Side-chain changes in a nanobody against a bacterial ThiS family protein

The site on this bacterial ThiS family protein poses a mixed chemical problem. A binder has to cover nonpolar side chains on strands and loops while accommodating the exposed backbone and polar groups beside them. Every structure and binding outcome here comes from computation, with no experimental measurement behind it.

The target sequence: MKEPVRTTMTVRVRFFAAFRQTFGGKERIFELEEGTTLGRLLERLGDSPARRDEIFAAGEAGKPPALHPHVVVMINGENASARGGWSGELRSGDTVAVFPLMGGG

The starting nanobody: QVQLVESGGGLVQAGGSLRLSCAASGLILSIYNMGWFRQAPGKEREFVAAINRKGSTYYADSVKGRFTISRDNSKNTQYLQMNSLKPEDTAVYYCAAFVYVPGSPIGYKIYWGQGTQVTVSS

Folding the sequences together gives this model.
Amino acid sequence: MKEPVRTTMTVRVRFFAAFRQTFGGKERIFELEEGTTLGRLLERLGDSPARRDEIFAAGEAGKPPALHPHVVVMINGENASARGGWSGELRSGDTVAVFPLMGGG
Amino acid sequence: QVQLVESGGGLVQAGGSLRLSCAASGLILSIYNMGWFRQAPGKEREFVAAINRKGSTYYADSVKGRFTISRDNSKNTQYLQMNSLKPEDTAVYYCAAFVYVPGSPIGYKIYWGQGTQVTVSS
């Protein structure tokens, strides 16, 4: 067989307020490999310099990115830290909400 | 021990107004970013409004122009003035405080109040 065997899952990302303009809509549906972490998903959201600058603090070479202090991420209505934070694995059917804490401030 | 206590919820006719209050103890509101979220039955908790430490405000599109967040630092209390209420505003409303956690890639811990019910009838 020439195709690798993959198990995928579906995760919804919902955007609020100014992020709807930044990311082009109210939500995106992602098909992800099983085992994908929140941090991995967030890195995929930063797929242009403008998007990356909106959600990530300025980084240092060789270090993982960190969220901009004004960005809040929730999974299924709970703080992402309750789901293992950056390294926490997502589950099929999860809704990840991303919104600005301070709106342009 | 941090506590956020909401009050001011109730039953109101469509087009009416309510003012929610959130009194804090165990933290000083003026040094944190604060907000309001709501949760309707069967739905996920959603952002409504926020006020930052500098007093700048931010709103969800669905409430912009109708709701106003404010705070009174002398009373350690934040408020949500809700005007022109609609049946779709019916939800439990939660006060939130956002406490930055240095060194965490996610960045914030959220303290929640217990919630206050707002019901808007047609």

Numbering is sequential along each chain, with no antibody scheme applied. Each mutant is made from the current lead, initially the starting nanobody, and compared with it.

1. The Tyr108Lys mutant, changed in CDR3, is predicted to bind less avidly than the current lead. The tyrosine rests on target Pro69 and hydrogen-bonds to its backbone. With lysine, no reliable pose emerges, perhaps because a charged tip suits this nonpolar spot poorly.

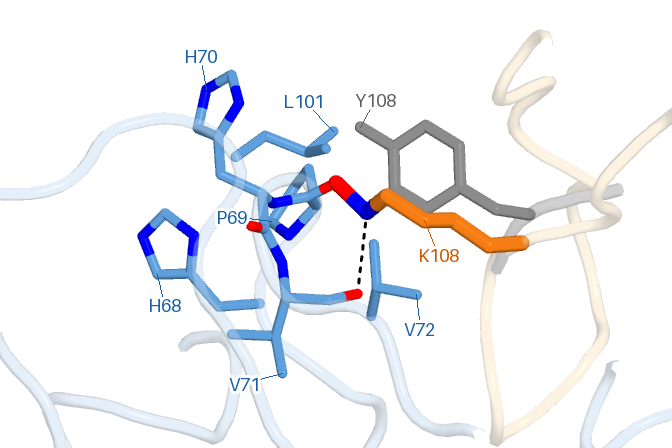
Tyr108Lys near target Pro69, His70 and Val72, with the old side chain gray, the new one orange and target residues blue. Each close-up shows one of several predicted models, with close polar atoms joined by dashes; the text counts only contacts that most of the models share.

2. Between the current lead and the CDR3 mutant Ile110Leu, the better predicted binder is the lead. Ile110 lies against target Asn79, while the leucine mutant has no dependable placement. The two residues are isomers, so the position of the branch may matter.

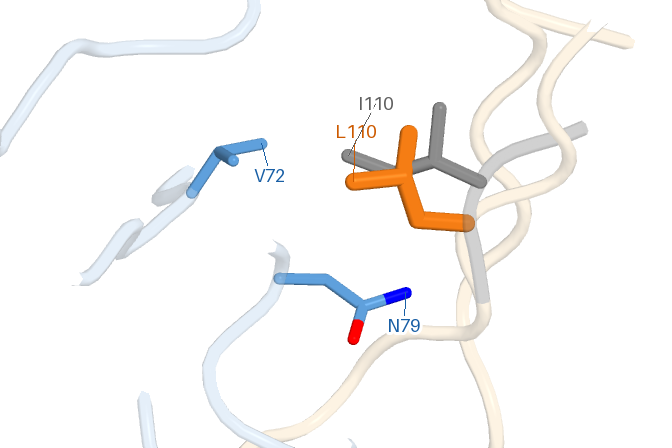
Ile110Leu beside target Val72 and Asn79.

3. Computed affinity after Ile106Lys stands below that of the current lead. This CDR3 isoleucine nestles against target Ala80, Gly85 and Trp86. The mutant's pose is uncertain, but partly burying a charge there would plausibly be costly.

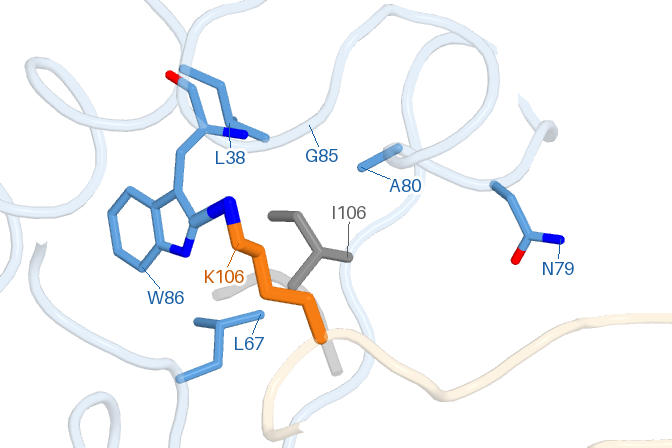
Ile106Lys among target Leu67, Ala80, Gly85 and Trp86.

4. The Phe98Trp mutant is expected to bind more weakly than the current lead. Phe98, in CDR3, covers target Val72 and Leu101. Tryptophan is also aromatic but yields no convincing complex, suggesting too little room for the larger ring system.

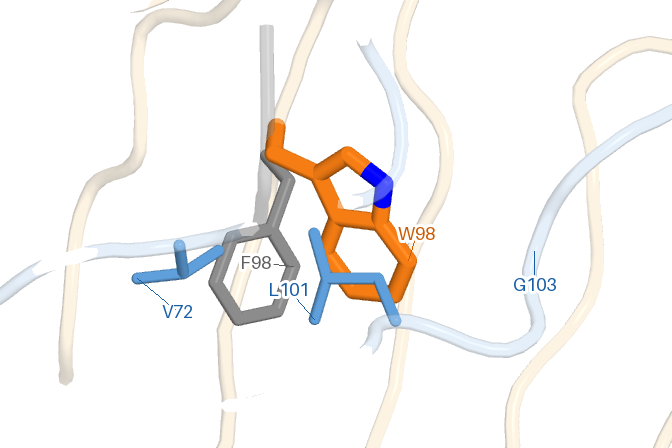
Phe98Trp beside target Val72 and Leu101.

5. Of the current lead and the CDR2 mutant Tyr58Asn, neither is predicted to bind appreciably better. Tyrosine's packing on target Ala17 gives way to a hydrogen bond with the backbone of target Pro100. Binder Phe98 also reaches target Phe99, and binder Ile110 gains a backbone hydrogen bond to target Asn79. Gains and losses seem to cancel, and Tyr58 stays.

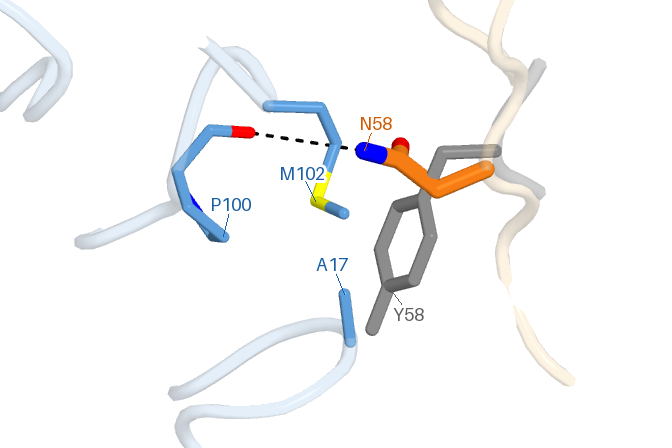
Tyr58Asn near target Ala17, Pro100 and Met102, with the old binder laid onto the new pose.

6. Predicted affinity after Ser104Asn and Tyr108Ile, both in CDR3, stands far above that of the current lead, so both are carried forward. Binder position 104 makes no lasting contact before or after. Ile108 gives up tyrosine's hydrogen bond but touches target Val72 as well as Pro69. Binder Ile106 now reaches target Leu67, while the Ile110 backbone and framework Trp112 hydrogen-bond to target Asn79. A compact hydrophobe may let the loop settle better, although neither change is tested alone.

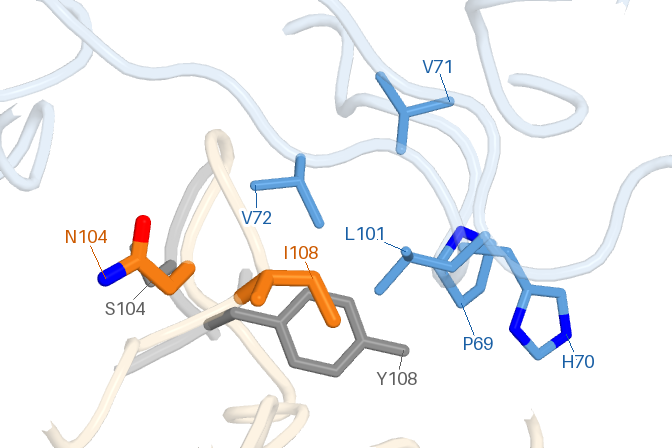
Tyr108Ile and Ser104Asn, with target Pro69, His70 and Val72.

7. The Gly107Pro mutant is modelled as binding far less avidly than the current lead. This CDR3 glycine has no persistent target contact, so lost packing cannot explain it. Proline leaves the pose unresolved, possibly by forbidding a backbone shape the loop needs.

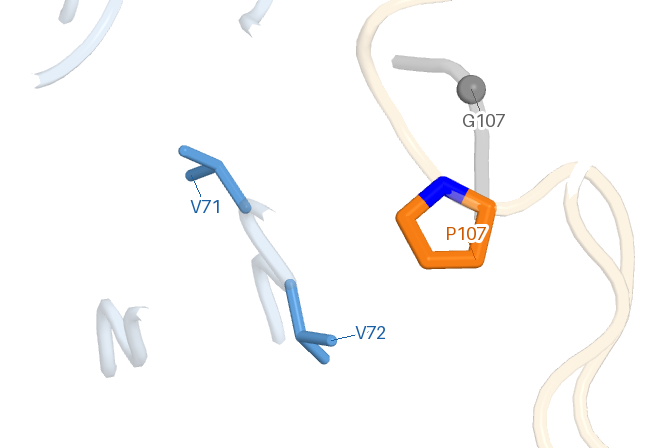
Gly107Pro near target Val71 and Val72, with the mutant laid onto the earlier design's pose.

8. Set against the Ile108Met mutant, the current lead is the better predicted binder. Methionine keeps target Val72 but trades Pro69 for His70, and binder Trp112 loses its hydrogen bond to target Asn79. Being nonpolar is apparently not enough here, and isoleucine's stiffer, branched shape may help.

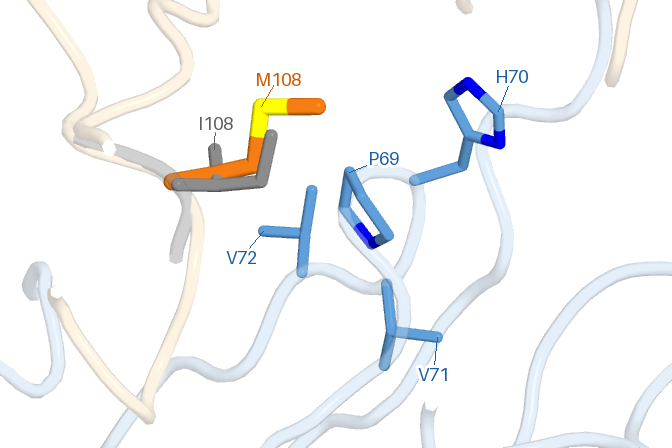
Ile108Met beside target Pro69, His70 and Val72.

9. Expected affinity after Pro105Phe falls far below that of the current lead. This CDR3 proline sits on target Trp86 and forms a backbone-to-backbone hydrogen bond with target Leu67. Phenylalanine gives no trustworthy pose, perhaps because it adds bulk and frees a backbone that proline restrains.

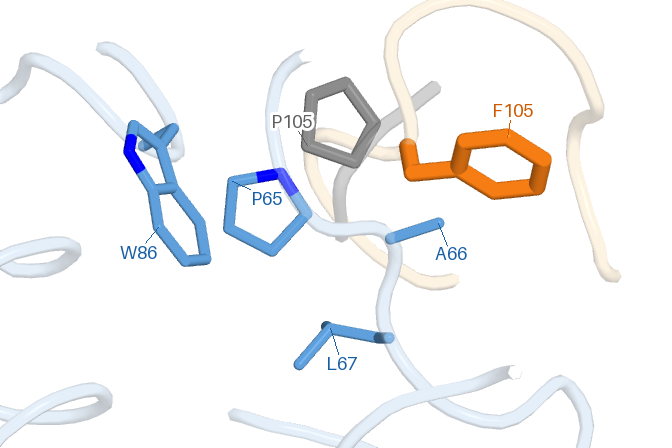
Pro105Phe near target Ala66, Leu67 and Trp86.

10. The mutant combining Ser56Gly in CDR2 with Tyr100Arg in CDR3 is predicted to bind much less avidly than the current lead. In the lead, Ser56 hydrogen-bonds to the backbone of target Gly104, and Tyr100 leans on target Pro69. The mutant cannot be placed reliably, and this pairing cannot tell us which change is responsible.

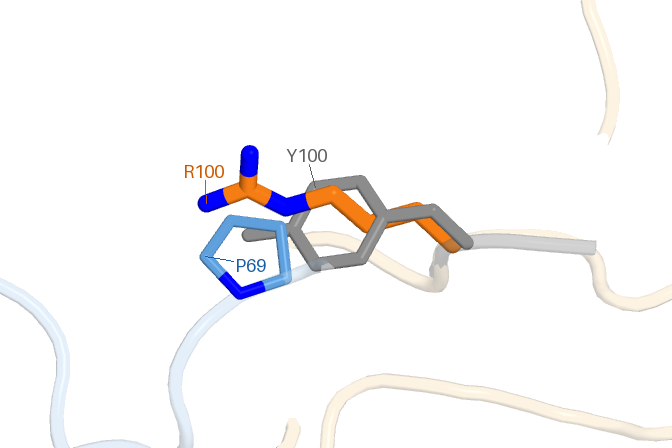
Tyr100Arg beside target Pro69.

11. Of the current lead and the Tyr100Gln mutant, the lead is computed to bind far better. No credible pose remains once glutamine replaces the ring lying on target Pro69. Aromatic faces stack well against proline, which a flexible amide probably cannot match.

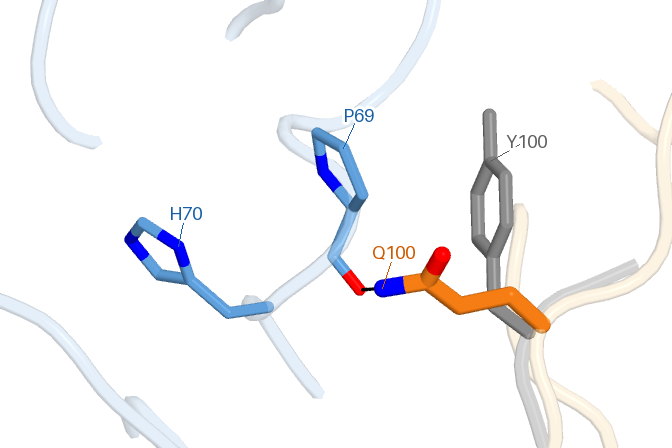
Tyr100Gln near target Pro69 and His70.

12. Modelled affinity after Asn52Leu, in CDR2, rises above that of the current lead, and the change is kept. In the lead, Asn52 only grazes target Leu101, Met102 and Gly104. Leucine packs against Leu101 and Met102, and binder Ile108 picks up target His70. A similarly sized but nonpolar side chain likely suits these greasy neighbours better.

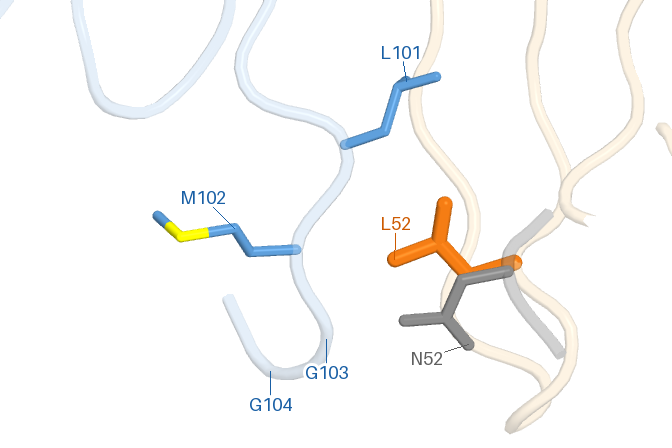
Asn52Leu beside target Leu101, Met102 and Gly104.

13. The single Tyr100Arg mutant is expected to bind far more weakly than the current lead. Arginine replaces the ring on target Pro69, and no clear binding arrangement emerges. This change alone is therefore enough for a large predicted loss, consistent with a need for the ring.

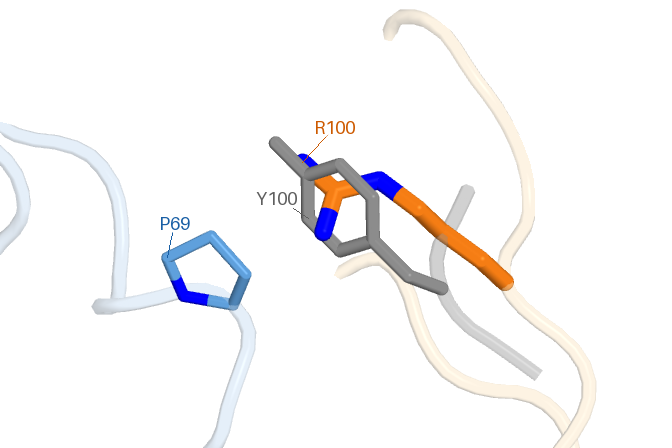
Tyr100Arg next to target Pro69.

14. Between the current lead and the Tyr58Met mutant, the better predicted binder is the mutant, which takes over. Methionine leaves tyrosine's partner, target Ala17, for target Leu101, which binder Leu52 and Phe98 also touch. Since asparagine was about neutral earlier, the gain probably reflects this nonpolar packing more than removal of the ring.

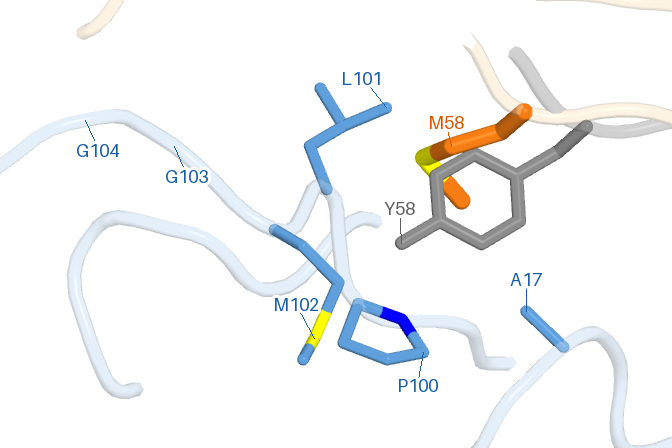
Tyr58Met among target Ala17, Pro100, Leu101 and Met102.

15. Computed affinity after Lys54Gly, in CDR2, together with Tyr100Arg stands far below that of the current lead. Neither residue at binder position 54 holds a target contact. Arg100 does reach target Pro69, and binder Ile110 packs on target Asn79. However, framework Arg45 loses its hydrogen bond to the target Gly77 backbone, and Trp112 loses its bond to Asn79. Merely touching Pro69 seems insufficient.

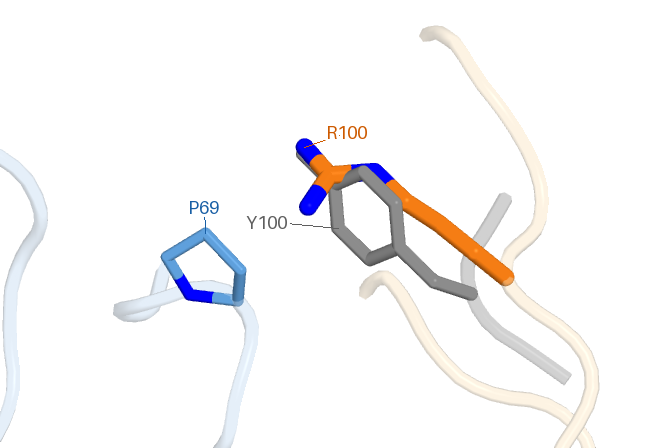
Tyr100Arg with target Pro69.

16. The Ser56Gly and Tyr100Arg mutant, made from the current lead, is predicted to bind far less avidly than it. Binder position 56 now has no stable contact as either residue, and Arg100 lies on target Pro69. Binder Leu52 gains target Gly103 and Ile110 packs on target Asn79, but the Arg45 and Trp112 hydrogen bonds vanish again. Arginine is the likely cause, given its effect alone.

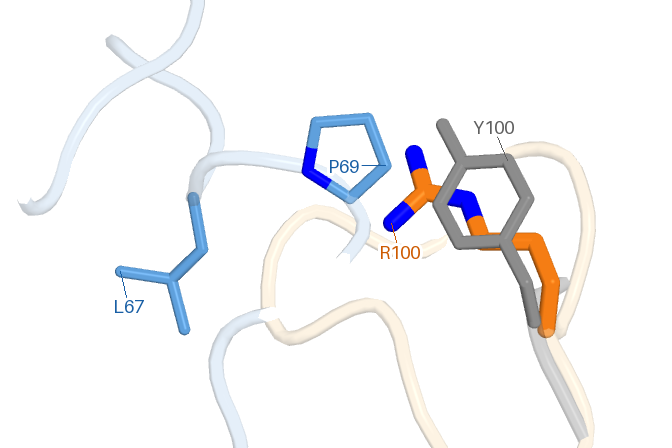
Tyr100Arg near target Leu67 and Pro69.

17. Of the current lead and the mutant pairing Tyr100Arg with Pro105Gly, the lead is by far the better predicted binder. Arg100 still meets target Pro69, but the glycine only brushes target Leu67 and Trp86, without proline's backbone hydrogen bond. Binder Phe98 and Ile110 add packing on target Phe99 and Asn79, respectively, while the Arg45 and Trp112 bonds are lost. Both changes may contribute.

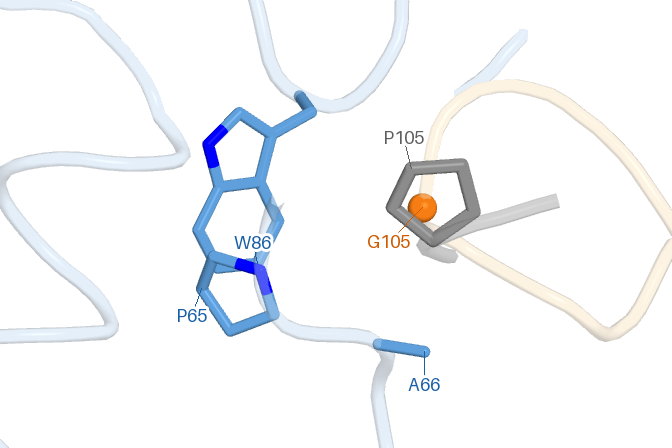
Pro105Gly near target Pro65, Ala66 and Trp86.

18. Expected affinity after Pro105Gly alone sits below that of the current lead. Glycine loses the hydrogen bond to target Leu67 and hardly reaches target Trp86. Framework Phe37 leaves target Phe99 and the Arg45 and Trp112 bonds break, although binder Met58 and Ile110 gain packing on target Met102 and Asn79, respectively. With both smaller and larger replacements disfavored, proline's rigidity probably matters.

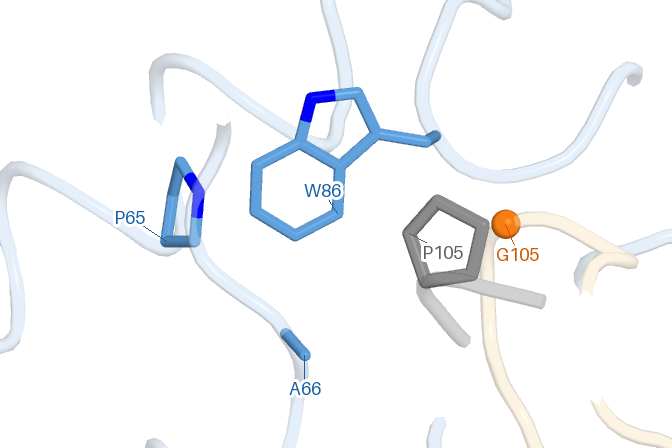
Pro105Gly beside target Ala66 and Trp86.

19. The single Ser56Gly mutant is predicted to bind about as well as the current lead, which stays. Serine has no regular partner here, glycine just skims target Gly105, and binder Met58 gains target Met102. This points to Tyr100Arg as the source of the loss when the two are paired.

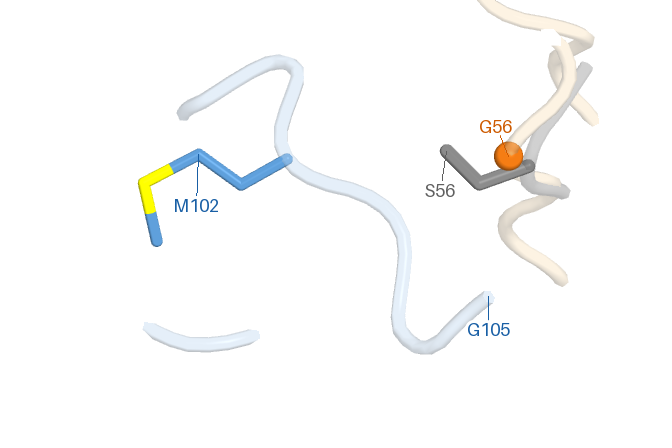
Ser56Gly near target Met102 and Gly105.

The best design overall is the lead from mutant 14, carrying Asn52Leu, Tyr58Met, Ser104Asn and Tyr108Ile. It is predicted to bind far better than the starting nanobody, and its interface is modelled with confidence.

Its sequence: QVQLVESGGGLVQAGGSLRLSCAASGLILSIYNMGWFRQAPGKEREFVAAILRKGSTMYADSVKGRFTISRDNSKNTQYLQMNSLKPEDTAVYYCAAFVYVPGNPIGIKIYWGQGTQVTVSS

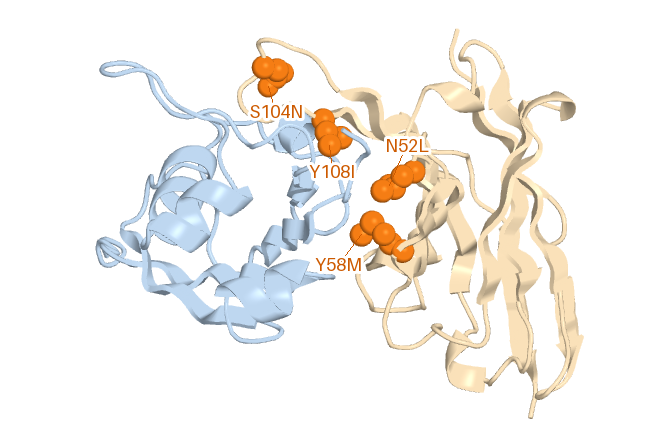
The final complex, with the target pale blue, the binder pale orange and side chains that differ from the start as orange spheres.

The predictions favor a binder with closely fitted nonpolar side chains. In CDR2, that means Leu52 and Met58 around target Leu101. In CDR3, it means Phe98 on target Val72 and Leu101, the Tyr100 ring on target Pro69, and a rigid Pro105 against target Trp86 with its backbone bonded to Leu67. Branched isoleucines complete the loop, with Ile106 on target Leu67, Gly85 and Trp86, Ile108 on His70 and Val72, and Ile110 on Val72 and Met74.

The framework contributes too, though it is never varied. Its Phe37, Phe47 and Trp112 cover the target's Met74 and Phe99 patch, and Asp61 forms a salt bridge with target Arg20. The Arg45 and Trp112 hydrogen bonds to target Gly77 and Asn79 are often missing in lower-ranked mutants.

On the binder, the predictions argue against lysine at 106 or 108, arginine or glutamine at 100, tryptophan at 98, replacing Pro105, and stiffening Gly107 with proline. Even leucine at 110 and methionine at 108 are disfavored, so this target appears to care about side-chain shape as well as hydrophobicity.